Interviewer: How does a binder grip a surface where greasy side chains sit among polar and charged ones? Covering the first kind is favorable, but burying the second without partners is costly. That is the problem on a helix and neighboring strand of UPF0102 protein DCF84_02095, from Bacteroidota.

The target sequence is: MKHKLGIIGERWAQLYLRQVGIMPIDQNVRYHGSEIDIIGLEKDCLVFIEVKTRRSHRYGWPESAVDSRKQAHMVQVARFYCDDMQWSSPTRFDVIALSLSGHMLSIYHIRDAFYPNLN

The starting binder, a nanobody, is: QVQLVESGGGLVQAGGSLRLSCAASGRTDDILTRGWFRQAPGKERDIVAAIDWEDGKTYYADSVKGRFTISRDNAKNTVYLQMNSLKPEDTAVYYCNALDPTSGIVTYIWSWGQGTQVTVSS

This is the structural model for those sequences.
Amino acid sequence: MKHKLGIIGERWAQLYLRQVGIMPIDQNVRYHGSEIDIIGLEKDCLVFIEVKTRRSHRYGWPESAVDSRKQAHMVQVARFYCDDMQWSSPTRFDVIALSLSGHMLSIYHIRDAFYPNLN
Amino acid sequence: QVQLVESGGGLVQAGGSLRLSCAASGRTDDILTRGWFRQAPGKERDIVAAIDWEDGKTYYADSVKGRFTISRDNAKNTVYLQMNSLKPEDTAVYYCNALDPTSGIVTYIWSWGQGTQVTVSS
């Protein structure tokens, strides 16, 4: 179950993604108890996105890596999603970390945060 | 350290037009994108349009496509939003922003202006 801060962060992430040319096409996609926060489309690439939200920007960035257990869960959902769509074009996994401090929003966007073999 | 100032808001009848301006000053050399967002009463802030500073590609929200145009003047460090065929649903405070690269840990800072009110009467 998501906290209010996580929901707000995911909305800000979607606005950021649109601004940088990655169109959000799905959110909170679940498969067997695992979840991908946002699925975006950048040209012909499906982008599977983990969103992390912090109240302090000094803390989140060294922890922006996705641990191996979370990676495996995301890959499982992504494989199901790609199979369901019969997707054969490129895919990648990104992390977006947001720091929400007062009226300041700091963004750390890791493109290709890890490289699972989906094919 | 980028400073953004919006202008051009006001009251207009439905079907009318307005042009918003967003002048940037301070550190402006490395801005990745500039955008327009809006916040209607009781609603959350939402994106309206954006322009990529490197390649000039534009994004528009579906609700404004064909009616709004984002453009830029690099010499004046200014981004514009031309708003045509305005509807009462376009009533909001309009904010410009910039996605400003940083050094160090964070990748970007989302800098915002103070906003300009647009009111569309029926």

Designer: Numbering runs sequentially along each chain, not by an antibody scheme. The structures are all models, so every effect on binding is a prediction rather than a measurement.

Interviewer: Begin with I105L+Y108L, in the binder's CDR3 loop. Ile105 grazes the target's Trp61 and Tyr108. The binder's own Tyr108 rests on target Tyr16 and makes a backbone hydrogen bond with target Ile107. Evaluate the pair: a better, worse or equivalent binder?

Designer: A worse binder, by prediction, with no reliable docking arrangement. Leucine keeps both positions greasy, so shape may matter, but the two swaps can't be judged separately. The start remains the working design, the one each step builds on.

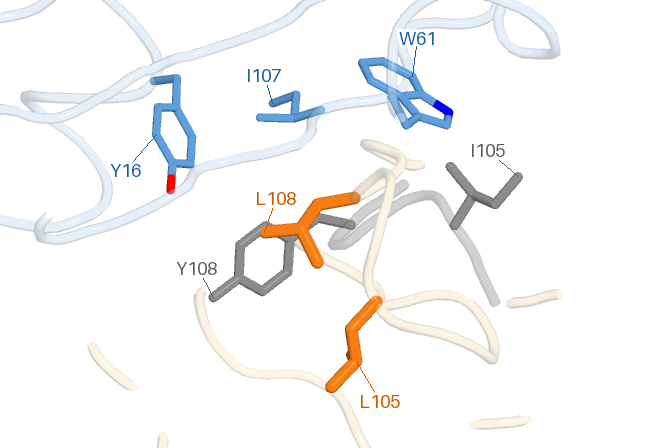
I105L+Y108L is laid onto the earlier pose near target Tyr16, Trp61 and Ile107, with old side chains gray, new ones orange and target residues blue. Here and below, any dashes link polar atoms that lie close in one sampled model; the text follows the consensus of the predictions, so the two can differ.

Interviewer: In T33S+I109T, Thr33 of CDR1 hydrogen-bonds to target Gln19, and Ile109 of CDR3 lies against target Met104 and Ser106. Would you tag the variant better, worse or a tie?

Designer: Better, in the prediction. Ser33 keeps the hydrogen bond and also nestles against Gln19, while the binder's Phe37 loses contact with that residue. Thr109 only brushes target Leu105. Perhaps the smaller hydroxyl side chain fits Gln19 more closely, though neither swap can take the credit alone. Both enter the working design.

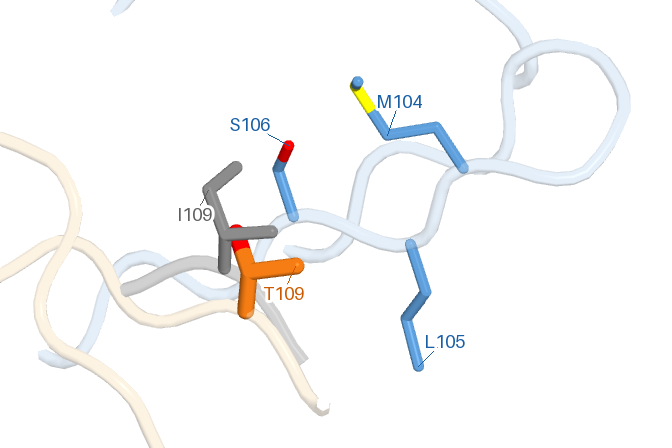
I109T is shown beside target Met104, Leu105 and Ser106.

Interviewer: S33G removes that serine side chain, which touches and hydrogen-bonds to target Gln19. Does it enhance binding?

Designer: No, predicted binding falls sharply, and the model finds no convincing pose. Threonine and serine both offer Gln19 a hydroxyl, which glycine lacks. Losing that partner probably matters, and glycine may also loosen the loop. Ser33 stays.

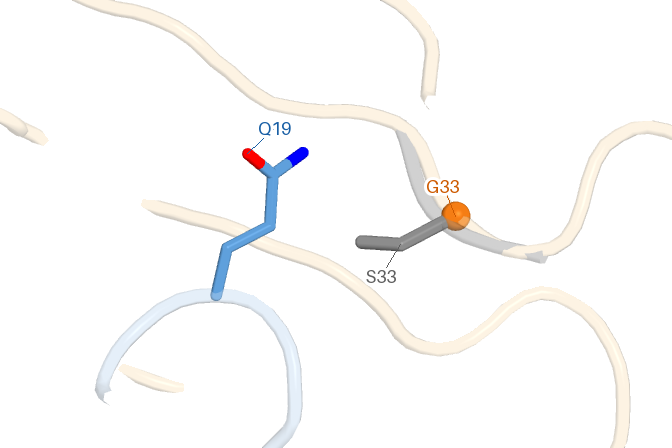
S33G is overlaid on the earlier pose next to target Gln19.

Interviewer: Ala50, in the binder's CDR2, also sits against target Gln19. Is it true that A50L would leave binding unaffected?

Designer: No, binding is expected to drop steeply, and the complex becomes uncertain. Alanine's methyl already reaches the target, so leucine's three extra carbons probably have nowhere to go. The swap is dropped.

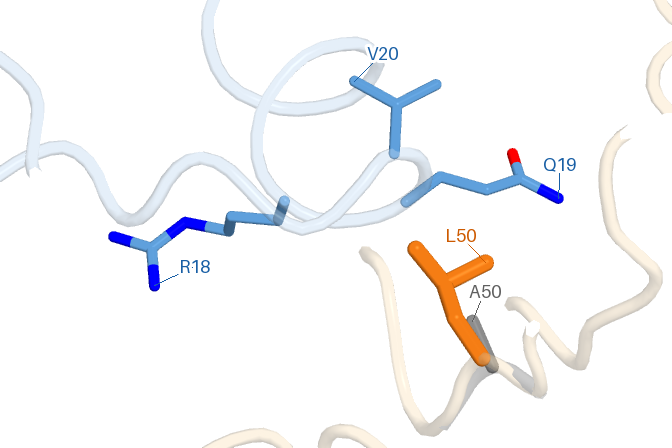
A50L is placed on the earlier pose by target Arg18, Gln19 and Val20.

Interviewer: Lys57 in CDR2 lies near target Lys43, one positive charge beside another. How do you evaluate K57R?

Designer: As a better binder in the model, so it joins the working design. Arg57 has no persistent target contact, and the close approach to Lys43 is gone. Arginine is still positive, so any relief from repulsion presumably comes from where the charge sits.

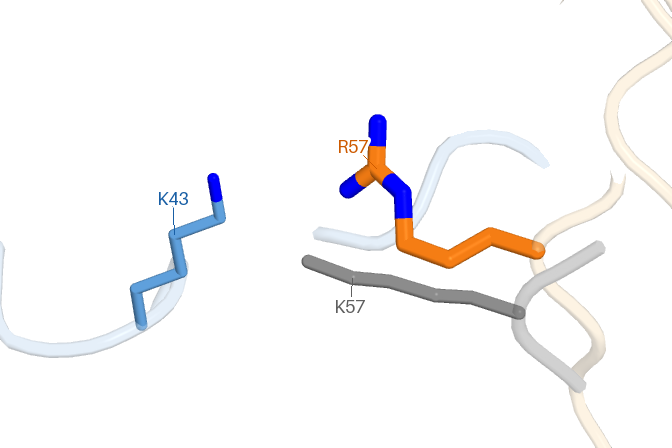
K57R is shown with target Lys43.

Interviewer: The binder's Ile105 now just skims target Gly60 and Tyr108. Which tag does I105S get: better, worse or tie?

Designer: Worse, by a wide predicted margin, with no dependable pose. Such light contacts don't explain that. Isoleucine's branched, greasy side chain may help shape CDR3, which would also fit the earlier variant with leucine here. Ile105 stays.

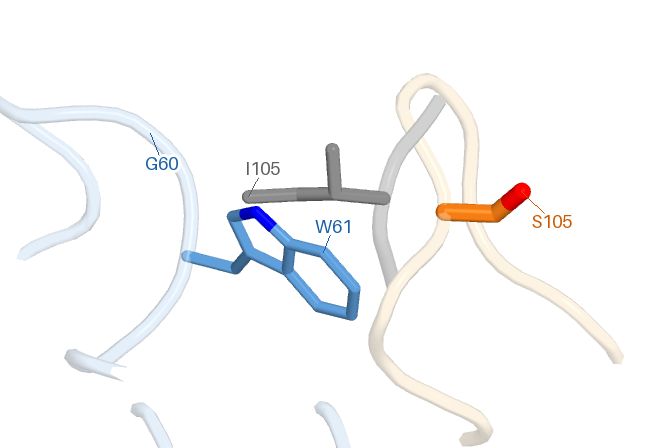
I105S is superimposed on the earlier pose near target Gly60 and Trp61.

Interviewer: Tyr59 in CDR2 hydrogen-bonds to target Arg18 and leans on both Arg18 and Met23. Does Y59P strengthen binding?

Designer: No, it greatly reduces modeled binding, and no placement is trustworthy. Tyrosine offers a flat ring for arginine and methionine to lie against, plus a hydrogen-bonding hydroxyl. Proline has neither and may distort the binder's strand too. We keep tyrosine.

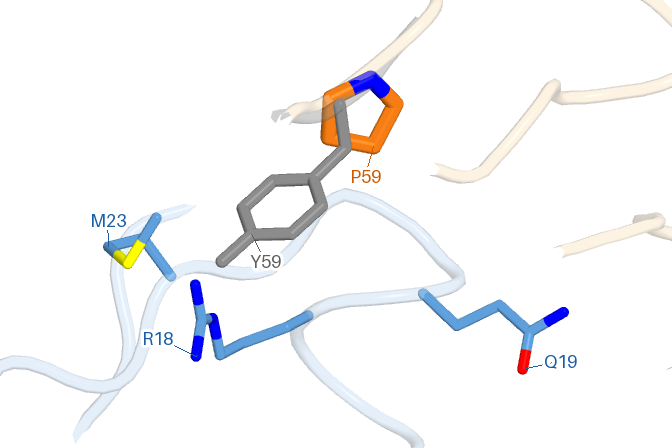
Y59P appears with target Arg18, Gln19 and Met23.

Interviewer: I105D+W110E puts two acids into CDR3. Ile105 has its light contacts with target Gly60 and Tyr108. Trp110 touches target Trp12, Leu15, Tyr16, Leu105 and Ile107, and hydrogen-bonds to Gln19. Would binding be unaffected?

Designer: No, the prediction is a severe drop, without a settled pose. Putting glutamate's charge into that oily patch is probably costly. But serine at binder position 105 was already damaging by itself, so either swap could be responsible. Neither is kept.

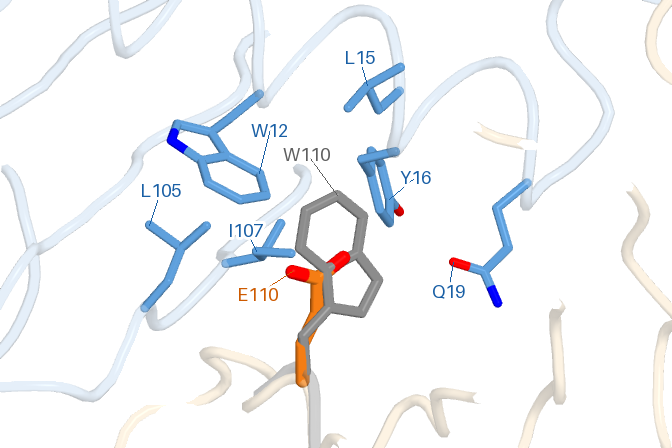
W110E is laid onto the earlier pose among target Trp12, Leu15, Tyr16, Gln19, Leu105 and Ile107.

Interviewer: Leu99 in CDR3 rests against target Tyr16 and Gln19. Is L99T a better, worse or equivalent binder?

Designer: A much worse one, as computed, and its position on the target is unresolved. Threonine is shorter and more polar, so it likely fails to cover the Tyr16 ring as leucine does. Leu99 remains.

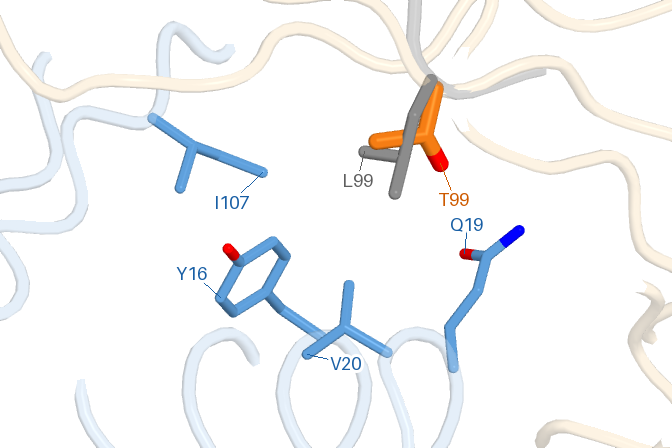
L99T is set on the earlier pose near target Tyr16, Gln19, Val20 and Ile107.

Interviewer: In N97G+Y108F, the binder's Asn97, in CDR3, hydrogen-bonds to target Gln19, and its Tyr108 pairs backbone to backbone with target Ile107. What tag does that earn?

Designer: Worse, and heavily so in the prediction, with no credible pose. Phenylalanine could still make a backbone bond, whereas glycine loses the amide that partners Gln19. That makes N97G my suspect, but this pair doesn't isolate it. Both are set aside.

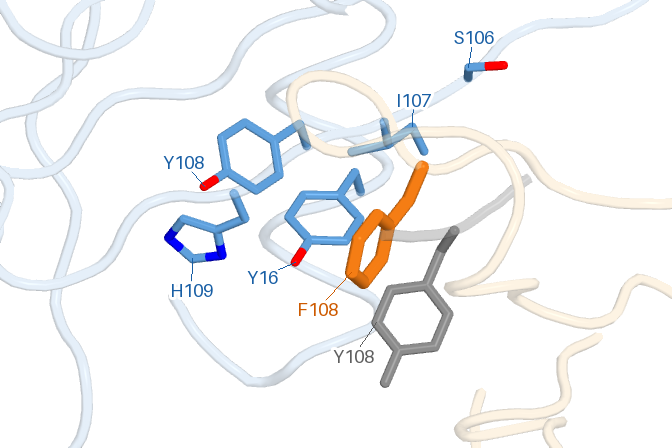
Y108F is overlaid on the earlier pose beside target Tyr16, Ser106, Ile107, Tyr108 and His109.

Interviewer: W110V changes only the binder's tryptophan, which spans the target's greasy patch between helix and strand and bonds to Gln19. Does it enhance binding?

Designer: No, expected binding is far weaker, and the model can't place the binder with confidence. Being hydrophobic seems insufficient here. Valine has neither the indole ring's breadth nor its hydrogen-bond donor, so Trp110 stays.

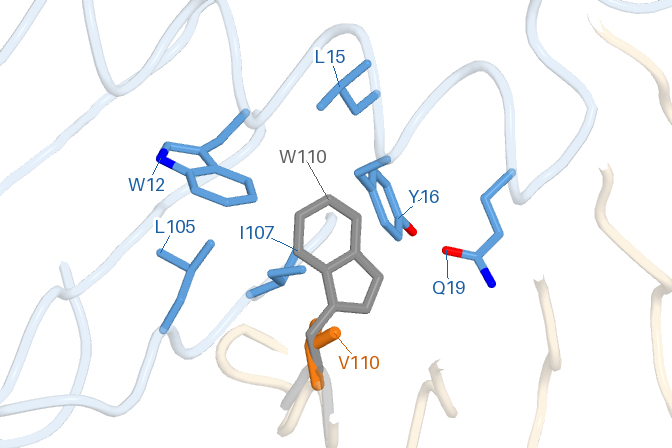
W110V is superimposed on the earlier pose amid target Trp12, Leu15, Tyr16, Gln19, Leu105 and Ile107.

Interviewer: Leu32 in CDR1 makes glancing contact with target Val20. Is it true that L32I would leave binding unaffected?

Designer: Yes, predicted binding is essentially unchanged. Ile32 has no lasting target contact. Elsewhere, the binder's Asp46 gains a salt bridge to target Arg11, while its Ile47 loses contact with target Arg18 and its Leu99 with target Gln19. This edge position seems to accept either isomer, and the working design keeps leucine.

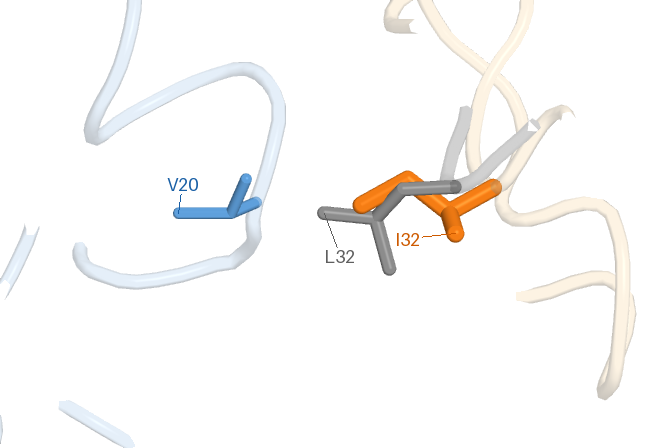
L32I is shown near target Val20.

Interviewer: N97L replaces the binder's amide that hydrogen-bonds to target Gln19 with a hydrocarbon of similar size. What is your evaluation?

Designer: A far worse binder, by prediction, and the pose shifts. Leu97 now lies on target Trp12, as do the binder's Phe37 and Ile47, and Ile47 also meets target Arg11. Phe37 leaves target Leu15, and the binder's Glu44 and Arg45 lose their contacts with Arg11. The new greasy contacts don't appear to compensate. Asparagine's bond probably helps hold the binder in register, consistent with the glycine variant, so it stays.

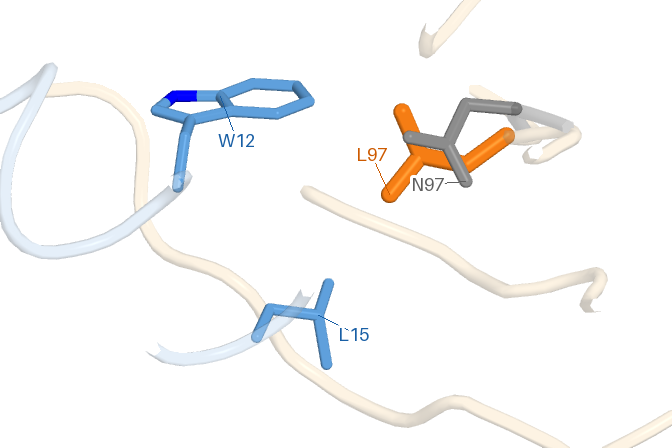
N97L is shown with target Trp12 and Leu15, the old binder laid onto the new pose.

Interviewer: Now W110R, at the binder's tryptophan that covers target Leu15, Tyr16 and their neighbors and bonds to Gln19. Better, worse or tie?

Designer: Worse, with a large predicted loss and no clear docking. Arginine is long and donates hydrogen bonds, but it brings a charge into nonpolar surroundings. Taken with valine, this suggests the patch favors a broad, neutral ring. The swap is discarded.

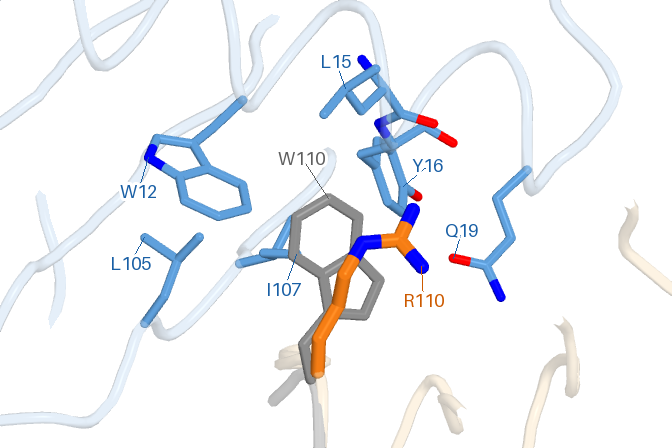
W110R is placed on the earlier pose among target Trp12, Leu15, Tyr16, Gln19, Leu105 and Ile107.

Interviewer: A50G takes away the binder's methyl group that touches target Gln19. Does that improve binding?

Designer: No, computed binding is greatly reduced, and the pose is unreliable. Glycine may leave a gap and make the strand floppier. Since leucine also fares badly, the space seems sized for a methyl, and Ala50 stays.

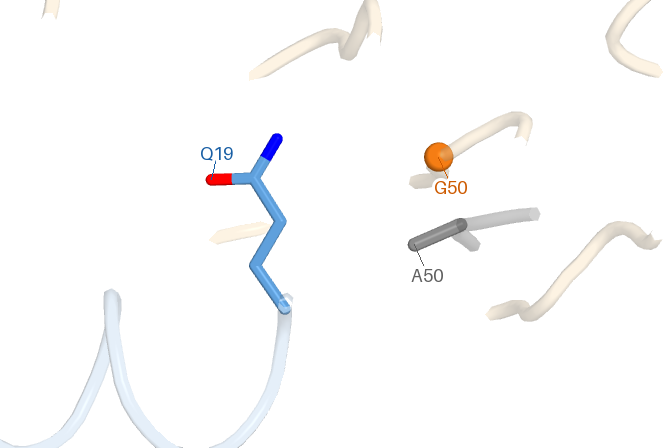
A50G is shown beside target Gln19.

Interviewer: Consider T109N+W110A in CDR3. Thr109 currently rests on target Met104, and Trp110 has its greasy contacts and its bond to target Gln19. Is it true that binding would be unaffected?

Designer: No, it is predicted to plunge, with no well-defined complex. Losing the indole is a likely cause, given the single swaps at binder position 110, so this says little about asparagine at 109. Neither carries forward.

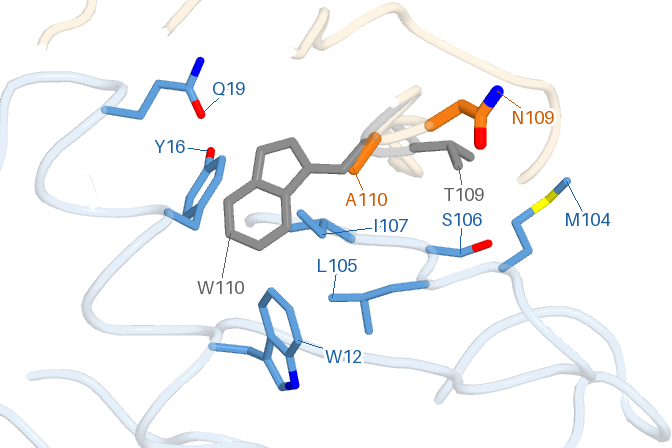
T109N+W110A is laid onto the earlier pose near target Trp12, Tyr16, Gln19, Met104, Leu105 and Ile107.

Interviewer: Asp100 in CDR3 makes no consistent contact with the target. Evaluate D100S: better, worse or equivalent?

Designer: A better binder in the prediction, and it is kept. Ser100 has no regular target contact either. The binder's Asp46 gains a salt bridge to target Arg11, and its Thr109 a hydrogen bond to the backbone of target Leu105. Its Leu99 loses touch with target Gln19, and its Trp110 with target Ile107. Removing the charge may let the loop settle differently, but the contacts give no direct explanation.

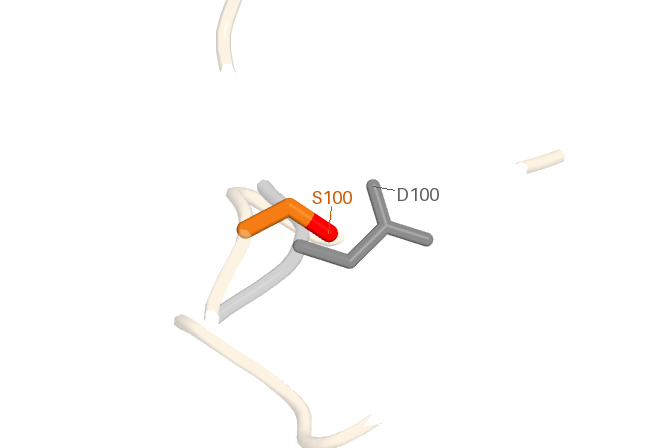
D100S is shown with no target residue near enough to draw.

Interviewer: Which design comes out best overall?

Designer: The one carrying T33S+K57R+D100S+I109T. It is predicted to bind far better than the start, with a confidently modeled interface.

Its sequence is: QVQLVESGGGLVQAGGSLRLSCAASGRTDDILSRGWFRQAPGKERDIVAAIDWEDGRTYYADSVKGRFTISRDNAKNTVYLQMNSLKPEDTAVYYCNALSPTSGIVTYTWSWGQGTQVTVSS

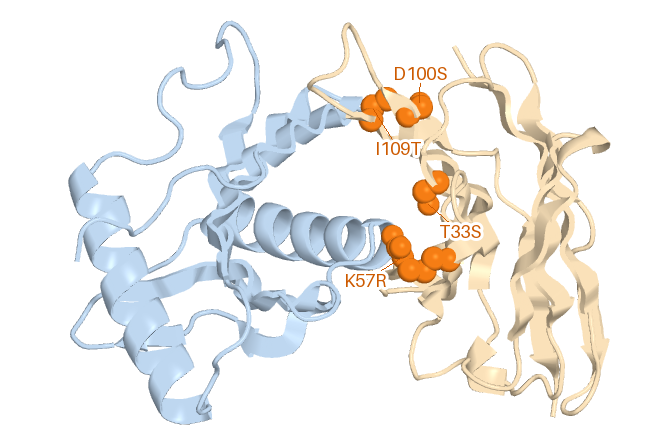
The whole final complex has the target in pale blue, the binder in pale orange and the side chains that differ from the start as orange spheres.

Interviewer: So what does this target want from a binder?

Designer: The predictions favor a close, partly polar fit around target Gln19: a small hydroxyl at binder position 33, a methyl at 50, an amide at 97 and tryptophan at 110. That tryptophan also covers target Leu15, Tyr16 and Leu105. They favor leucine at binder position 99 against target Tyr16, tyrosine at 59 against target Arg18 and Met23, and isoleucine at 105, possibly for loop shape.

The binder's Tyr108 and Thr109 hydrogen-bond to the backbone of the target strand. Its framework residues Phe37 and Ile47 cover target Leu15, and Glu44, Arg45 and Asp46 gather around target Arg11, though no swap tests these five.

The models argue against shrinking or charging binder position 110, removing Gln19's polar partners, resizing Ala50 or putting proline at 59. The predicted gains come from modest swaps that leave this core in place, including arginine at 57 and serine at 100, neither of which holds the target directly.